# Swapping residues in a nanobody against a PTS EIIA domain

The target is a PTS EIIA type-4 domain-containing protein from Enterococcaceae, and the sequence here may be just one domain of it.

Target sequence: MLDILLLSHGKLAAGLLDSYNMIVGENDRVSAIGLTDEGIGLFRERLQQYMADKKDRVTLILTDIKGGTPFNEAYNLLLQHPEDIKVVTGMNLPMLIELGMKLEGQTSLSELYADVINVGKEAVSGIEELSQDTDDDIDF

Starting nanobody: QVQLQESGGGLVQAGGSLRLSCAASGNISSIQVMGWYRQAPGKEREFVAAIVDEDYILYADSVKGRFTISRDNAKNTVYLQMNSLKPEDTAVYYCASNNFGYWGQGTQVTVSS

Predicted starting complex, target first:
Amino acid sequence: MLDILLLSHGKLAAGLLDSYNMIVGENDRVSAIGLTDEGIGLFRERLQQYMADKKDRVTLILTDIKGGTPFNEAYNLLLQHPEDIKVVTGMNLPMLIELGMKLEGQTSLSELYADVINVGKEAVSGIEELSQDTDDDIDF
Amino acid sequence: QVQLQESGGGLVQAGGSLRLSCAASGNISSIQVMGWYRQAPGKEREFVAAIVDEDYILYADSVKGRFTISRDNAKNTVYLQMNSLKPEDTAVYYCASNNFGYWGQGTQVTVSS
């Protein structure tokens, strides 16, 4: 069984999960842990408890940036459990929505890992303003 | 509280088309996502397609370009148009919503070679 864990500096992970829940509904297979003013020690305790509660499960970890404590702790878990953990940085809401929709029908960590990276990159886009031929149709 | 009812399955030859429907009823004011999943005999359930709101649509790679999901909010119904069907599309197709807390009973799609 596969789980999603969001790790971030500050409240970003919790905020993404809140937005996900608003759009898709709550999912106990998606969790968030943030590094807050409470310090690194409590962050590590929460992460350790999460991993203990999810023993024998496969986890895809999404982090905010590449570097810092959330990423370093995720990387350490990957090194300890290389067949059960993958890590992707630069998380955004479209990535989480895609993963949530695919969780029930997807058991392959490798497939979700590749999919989520592509979704994350494709989700960032610029929006063009449409122009109309009749913009010169000036009605006073 | 929410009921999902699939329809439109059946037997079709390879290369053919089918249109599945999933009608939602009950306390549906909380439904924001509708999705399709399928399960072939002896295989794990897999994701097929989902629609979040009218414009945010996801497809499994195996069905991109052949299947189209759409939603009619007035009827609280989601459709799956399945074109260029292959024998490997044979499965029971399930409709699901609200992060998969609500599931339909399933509709059989059989694609003969």

The site is mostly helical, combining the target's Asn21 to Gly25 with a stretch from Pro94 to Gln106. Initially, the binder's Val33, Phe47, Ala50, Leu58 and Phe100 gather around the target's Met101, and its Arg45 forms a salt bridge with the target's Glu104. Numbering runs sequentially along each chain, with no antibody scheme.

All structures and binding effects here come from computation, not measurement. Each design is compared with the template, the best design so far, and every swap is in the binder.

## Leu58Ile

Does Leu58Ile improve binding? Yes, the prediction improves. In CDR2, Leu58 rests against the target's Met101, while isoleucine also reaches Glu98. Branching closer to the backbone probably suits this helical surface. This design becomes the template.

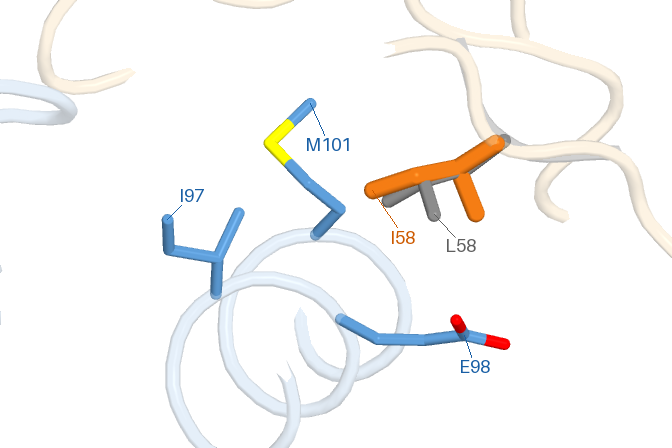
Leu58Ile near the target's Ile97, Glu98 and Met101, with the old side chain gray, the new one orange and target residues blue. In every panel, a dashed line is a polar contact in that particular model; a bond that most other predictions lack is treated as absent in the text.

## Asp53Asn

Does Asp53Asn help or harm? Neither, really, by prediction. Neither side chain at this CDR2 position holds a steady target contact, so the charge probably matters little. The binder's Gln32 gains a hydrogen bond to the target's Met22 backbone, but the template stays.

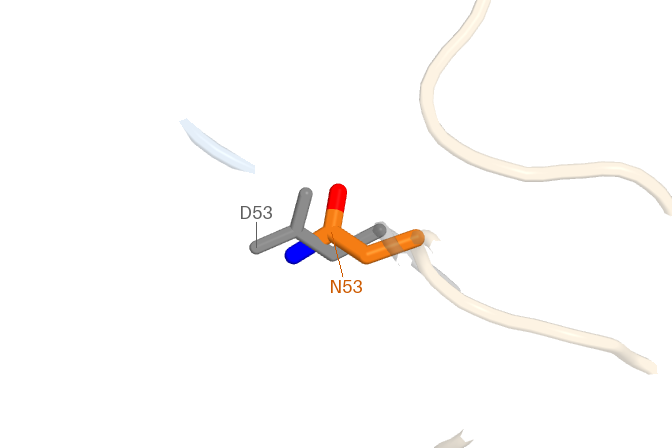
Asp53Asn, with no target residue near enough to draw.

## Tyr56Ser

Would you call Tyr56Ser favourable? No, it is predicted to be strongly unfavourable. Tyr56 in CDR2 lies against the target's Ile97, and with serine the complex cannot be modelled confidently. A small polar side chain probably leaves that greasy surface uncovered. We keep tyrosine.

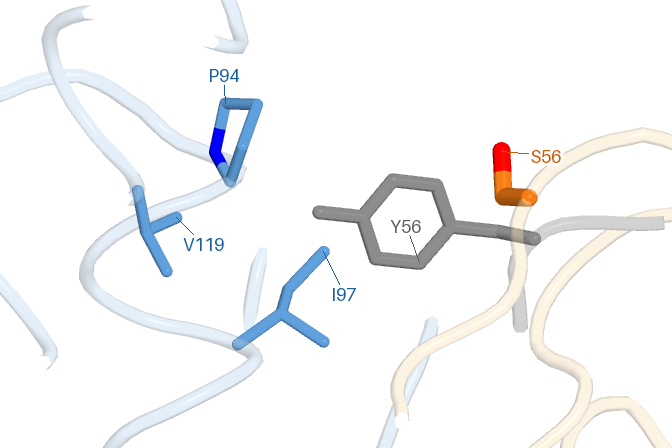
Tyr56Ser near the target's Pro94, Ile97 and Val119.

## Tyr59Lys

Does Tyr59Lys strengthen binding? No, it is computed to be roughly neutral. The CDR2 tyrosine has no lasting contact, and lysine only grazes the target's Lys102, apparently too lightly to matter. The template is unchanged.

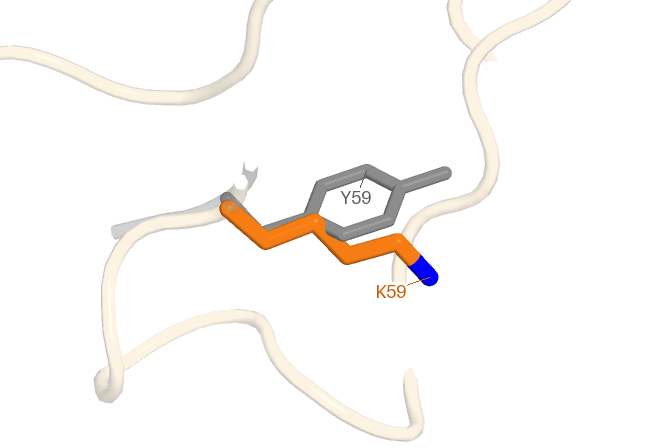
Tyr59Lys, with no target residue within drawing range.

## Ile28Leu/Tyr56Met

Is Ile28Leu/Tyr56Met a help or a harm? It helps predicted binding. Position 28 in CDR1 has no steady contact before or after. Met56 keeps the target's Ile97 and adds Pro94, plausibly because a flexible nonpolar chain can follow both surfaces. The binder's Asn98 also settles against the target's Val24. The contacts point to methionine, but the swaps are not tested apart, and both enter the template.

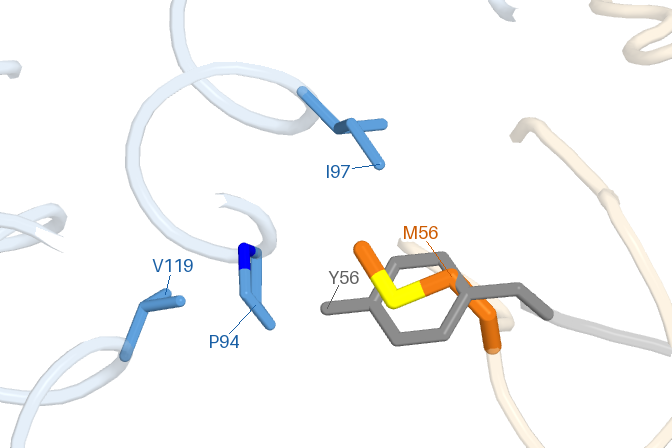
Tyr56Met beside the target's Pro94, Ile97 and Val119.

## Gln32Val/Asn99Tyr

Could Gln32Val/Asn99Tyr be a favourable change? No, the prediction is far worse. In the template, Gln32 in CDR1 touches the target's Ile23, and Asn99 in CDR3 forms a backbone-to-backbone hydrogen bond with Val24. Afterward, no reliable binding arrangement emerges. The ring might crowd that backbone pairing, but either swap could be responsible, and both are dropped.

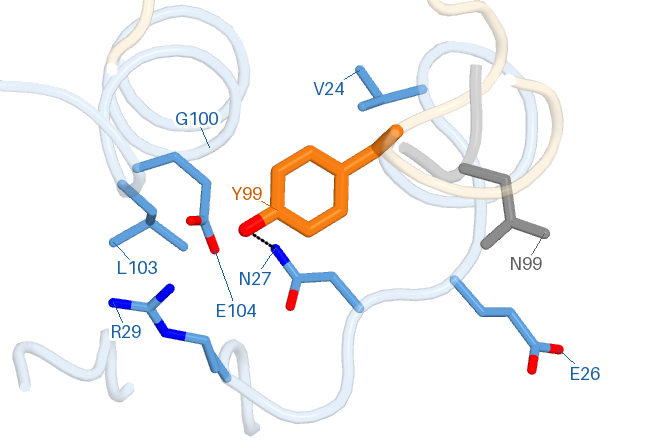
Asn99Tyr with nearby target residues including Val24, Glu26, Asn27 and Glu104.

## Ile58Leu

Does Ile58Leu, restoring the original residue, improve binding? No, modelled binding gets worse. Both side chains now touch the target's Glu98 and Met101, and the binder's Asn99 even gains contacts with Gly25 and the Glu26 backbone. The contacts do not explain the loss, though it agrees with the earlier preference for isoleucine, which stays.

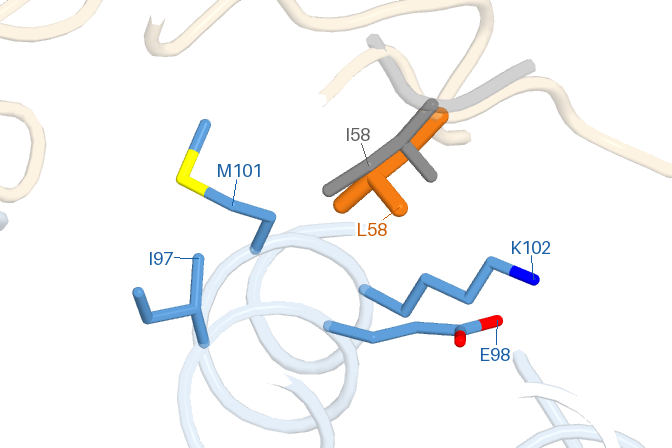
Ile58Leu near the target's Ile97, Glu98, Met101 and Lys102.

## Tyr59Asp/Phe100Tyr

Does Tyr59Asp/Phe100Tyr help or hurt? It is expected to hurt badly. Position 59 skims the target's Lys102 either way. Phe100 in CDR3 nestles against the target's Val24, Met101 and Glu104, whereas tyrosine holds no steady contact. The binder's Ile58 gains Ile97, but its Arg45 loses a hydrogen bond to the Glu104 backbone. Burying a hydroxyl may be costly here, although the aspartate could contribute. Neither swap is kept.

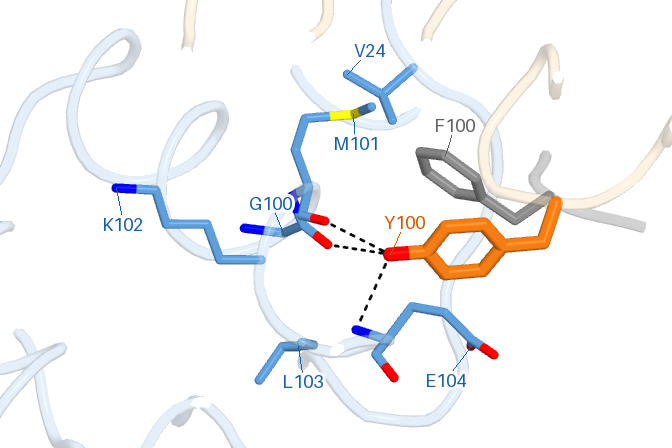
Phe100Tyr with target residues including Val24, Met101 and Glu104.

## Gly35Ala

Is Gly35Ala favourable for binding? No, it is computed to be very unfavourable. Gly35, at the end of CDR1, just brushes the target's Met101, and alanine loses that touch. The binder's Arg45 also loses its bond to the Glu104 backbone, and its Asn98 leaves Val24. Even a methyl group may take up room that close packing needs, so glycine stays.

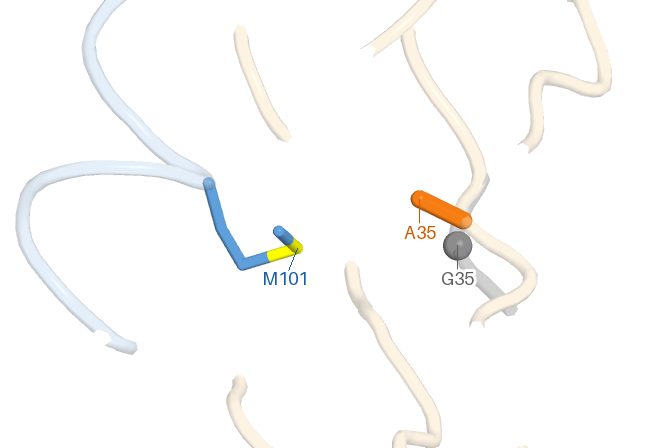
Gly35Ala near the target's Met101.

## Val33Ala/Asn99Lys

Does Val33Ala/Asn99Lys improve binding? Yes, according to the prediction. In CDR1, Ala33 keeps valine's contacts with the target's Val24 and Met101 and adds a backbone-to-backbone hydrogen bond with Ile23. Lys99 retains the backbone bond to Val24 and also leans on Gly25, while the binder's Val52 reaches Ile23.

A smaller residue may let the backbones approach, and a positive charge may suit the target's nearby Glu26. Credit cannot be divided, and the pair joins the template.

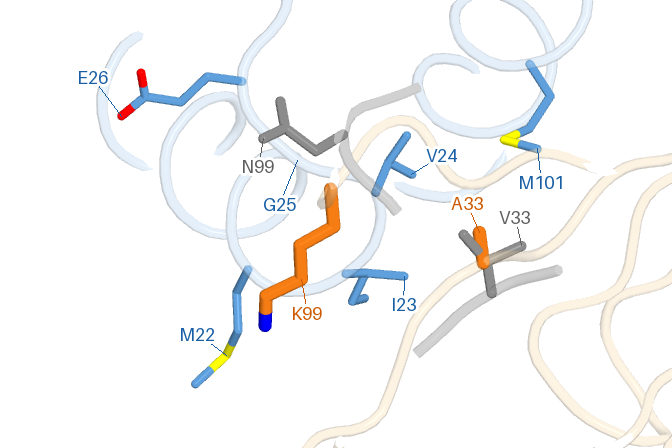
Val33Ala/Asn99Lys near the target's Met22 through Glu26 and Met101.

## Ile31Tyr/Ala50Leu

Would Ile31Tyr/Ala50Leu help or harm? It harms predicted binding greatly. In CDR1, Ile31 lightly touches the target's Met22 and Ile23, while tyrosine rests on Met22. Position 50 in CDR2 contacts Met101 either way, but the binder shifts. Its Ala33 loses Met101, and its Tyr37 loses both Glu104 and a hydrogen bond to the Met101 backbone.

A new salt bridge from the binder's Asp61 to the target's Lys102 does not compensate. Added bulk at either position may displace the binder, and the template stands.

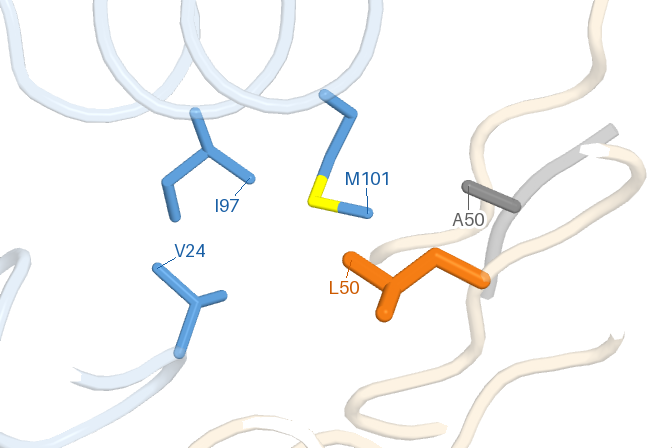
Ala50Leu near the target's Val24, Ile97 and Met101.

## Lys99Glu

Can you say whether Lys99Glu is favourable? It is strongly unfavourable in the model. Glutamate loses lysine's hold on the target's Val24 and Gly25. The binder's Ala33 and Val52 also let go of Ile23, although Gln32 now touches it. A negative charge is plausibly repelled by Glu26 and nearby backbone oxygens. Lysine stays.

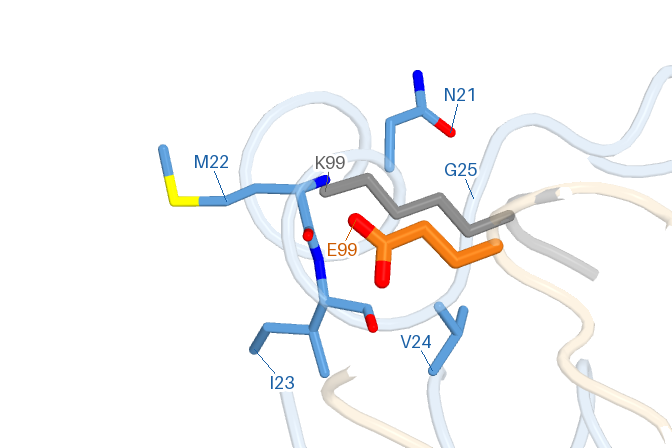
Lys99Glu beside the target's Asn21 through Gly25.

## Gln32Arg

Does Gln32Arg make binding better? No, the prediction is about level. Arginine lies more fully against the target's Ile23, and the binder's Asn98 gains Met101. However, Ala33 loses its backbone bond to Ile23, and Val52 loses that residue too. Gains and losses seem to cancel, and we keep glutamine.

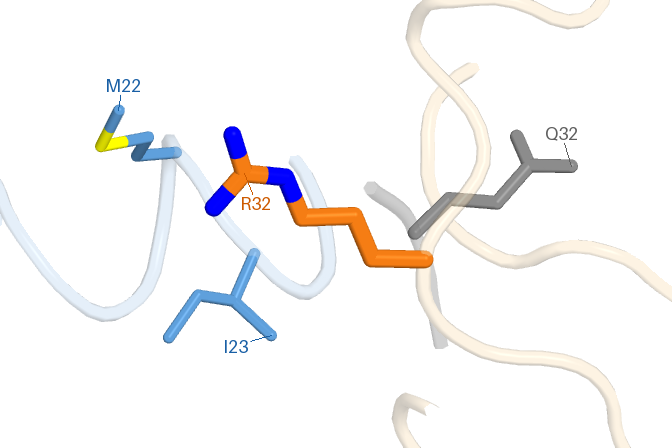
Gln32Arg near the target's Met22 and Ile23.

## Ile58Val

Does Ile58Val help or harm? It harms computed binding. Both residues touch the target's Glu98, so the contacts alone give no reason. Valine shares isoleucine's branching but is a carbon shorter, and leucine shares its size but branches later, suggesting that both features matter. Isoleucine remains.

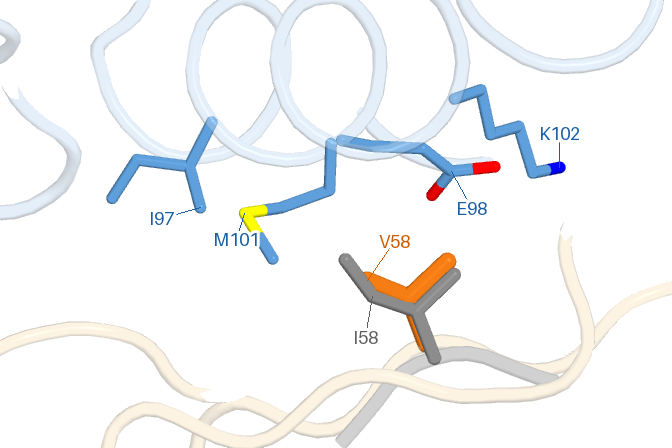
Ile58Val beside the target's Ile97, Glu98, Met101 and Lys102.

## Ala33Ile/Lys99Glu

Is Ala33Ile/Lys99Glu a favourable pair? No, it is predicted to be much worse. Ala33 and Lys99 bond to the backbone of the target's Ile23 and Val24, and their replacements leave no dependable model of the complex. Glutamate alone already does great damage, so isoleucine's share is unknown. Both are discarded.

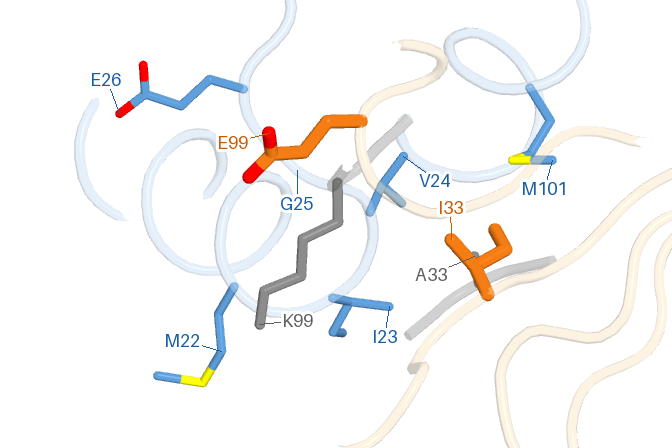
Ala33Ile/Lys99Glu near the target's Met22 through Glu26 and Met101.

## Asp55Thr

Does Asp55Thr improve binding? No, it is expected to be roughly neutral. Neither residue at this CDR2 position contacts the target steadily, which probably explains the indifference. The template keeps aspartate.

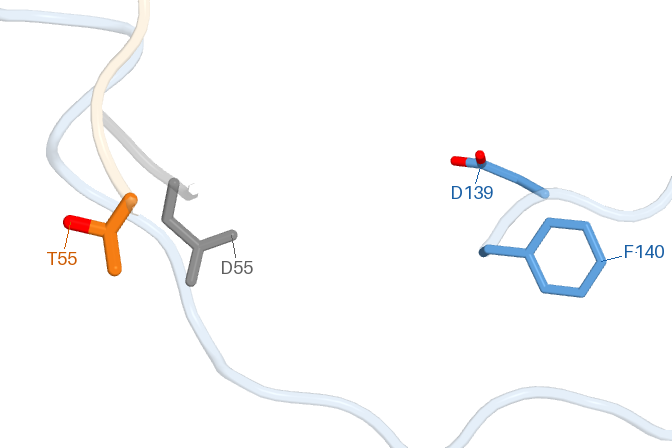
Asp55Thr with the target's Asp139 and Phe140.

## Asn98Leu

Will Asn98Leu help or harm? It helps, by prediction. In CDR3, asparagine touches the target's Val24, while leucine spans Val24, Met101 and Glu104. A nonpolar side chain likely suits this greasy patch better than an amide. Although the binder's Ala33 gives up Val24, this design becomes the template.

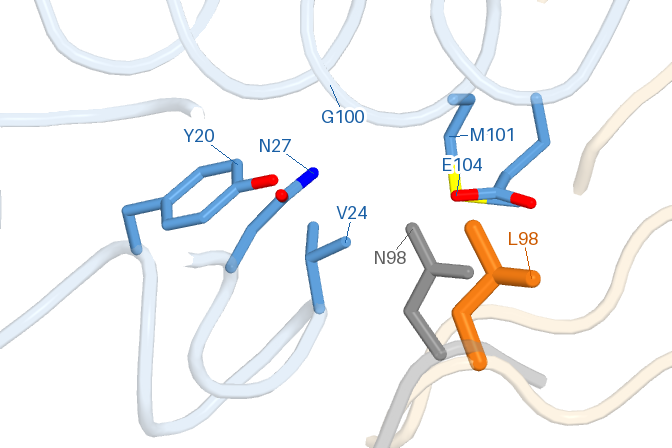
Asn98Leu with target residues including Val24, Met101 and Glu104.

## Gly35Leu

Would you judge Gly35Leu favourable? No, modelled binding is far worse. Glycine sits just within reach of the target's Met101, and leucine yields no trustworthy placement of the binder. Together with alanine's result, this suggests there is no room for a side chain. Glycine stays.

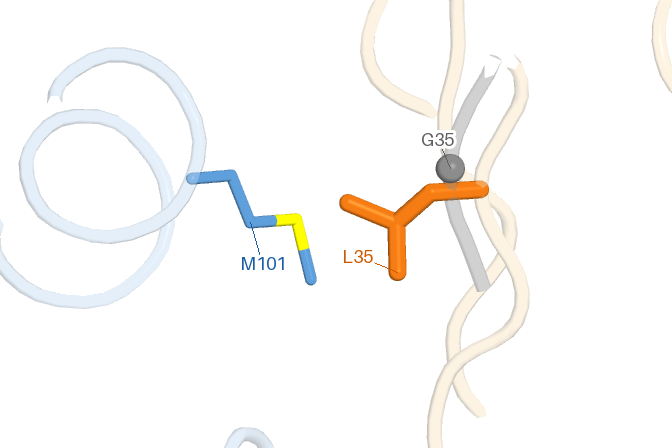
Gly35Leu beside the target's Met101.

## What the target wants

The best design carries Ile28Leu/Val33Ala/Tyr56Met/Leu58Ile/Asn98Leu/Asn99Lys. It is predicted to bind far better than the starting nanobody, with a confidently modelled interface.

Final sequence: QVQLQESGGGLVQAGGSLRLSCAASGNLSSIQAMGWYRQAPGKEREFVAAIVDEDMIIYADSVKGRFTISRDNAKNTVYLQMNSLKPEDTAVYYCASLKFGYWGQGTQVTVSS

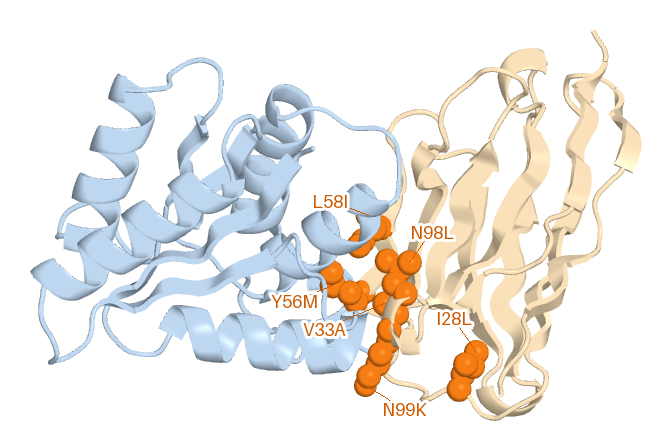
The final complex, with the target pale blue, the binder pale orange and changed side chains as orange spheres.

The predictions favor a snug nonpolar surround for the target's Met101, supplied by the binder's Ala33, Phe47, Ala50 and Leu98, with room left by Gly35. Near the target's Pro94, Ile97 and Glu98, they favor a substantial hydrophobic residue such as methionine at binder position 56, and isoleucine over leucine or valine at 58.

Along the target's Met22 to Gly25, the favored design makes backbone hydrogen bonds through a small Ala33 and a positive Lys99. The binder's framework Tyr37, Arg45 and Trp103 hold the target's Glu104, though none is varied here. Swaps tried singly at binder positions 32, 53, 55 and 59 change little.

The predictions argue against a side chain at binder position 35, serine at 56 and glutamate at 99. Less certainly, because these come only in paired swaps, they discourage added bulk at 31 or 50, valine at 32, and tyrosine at 99 or 100.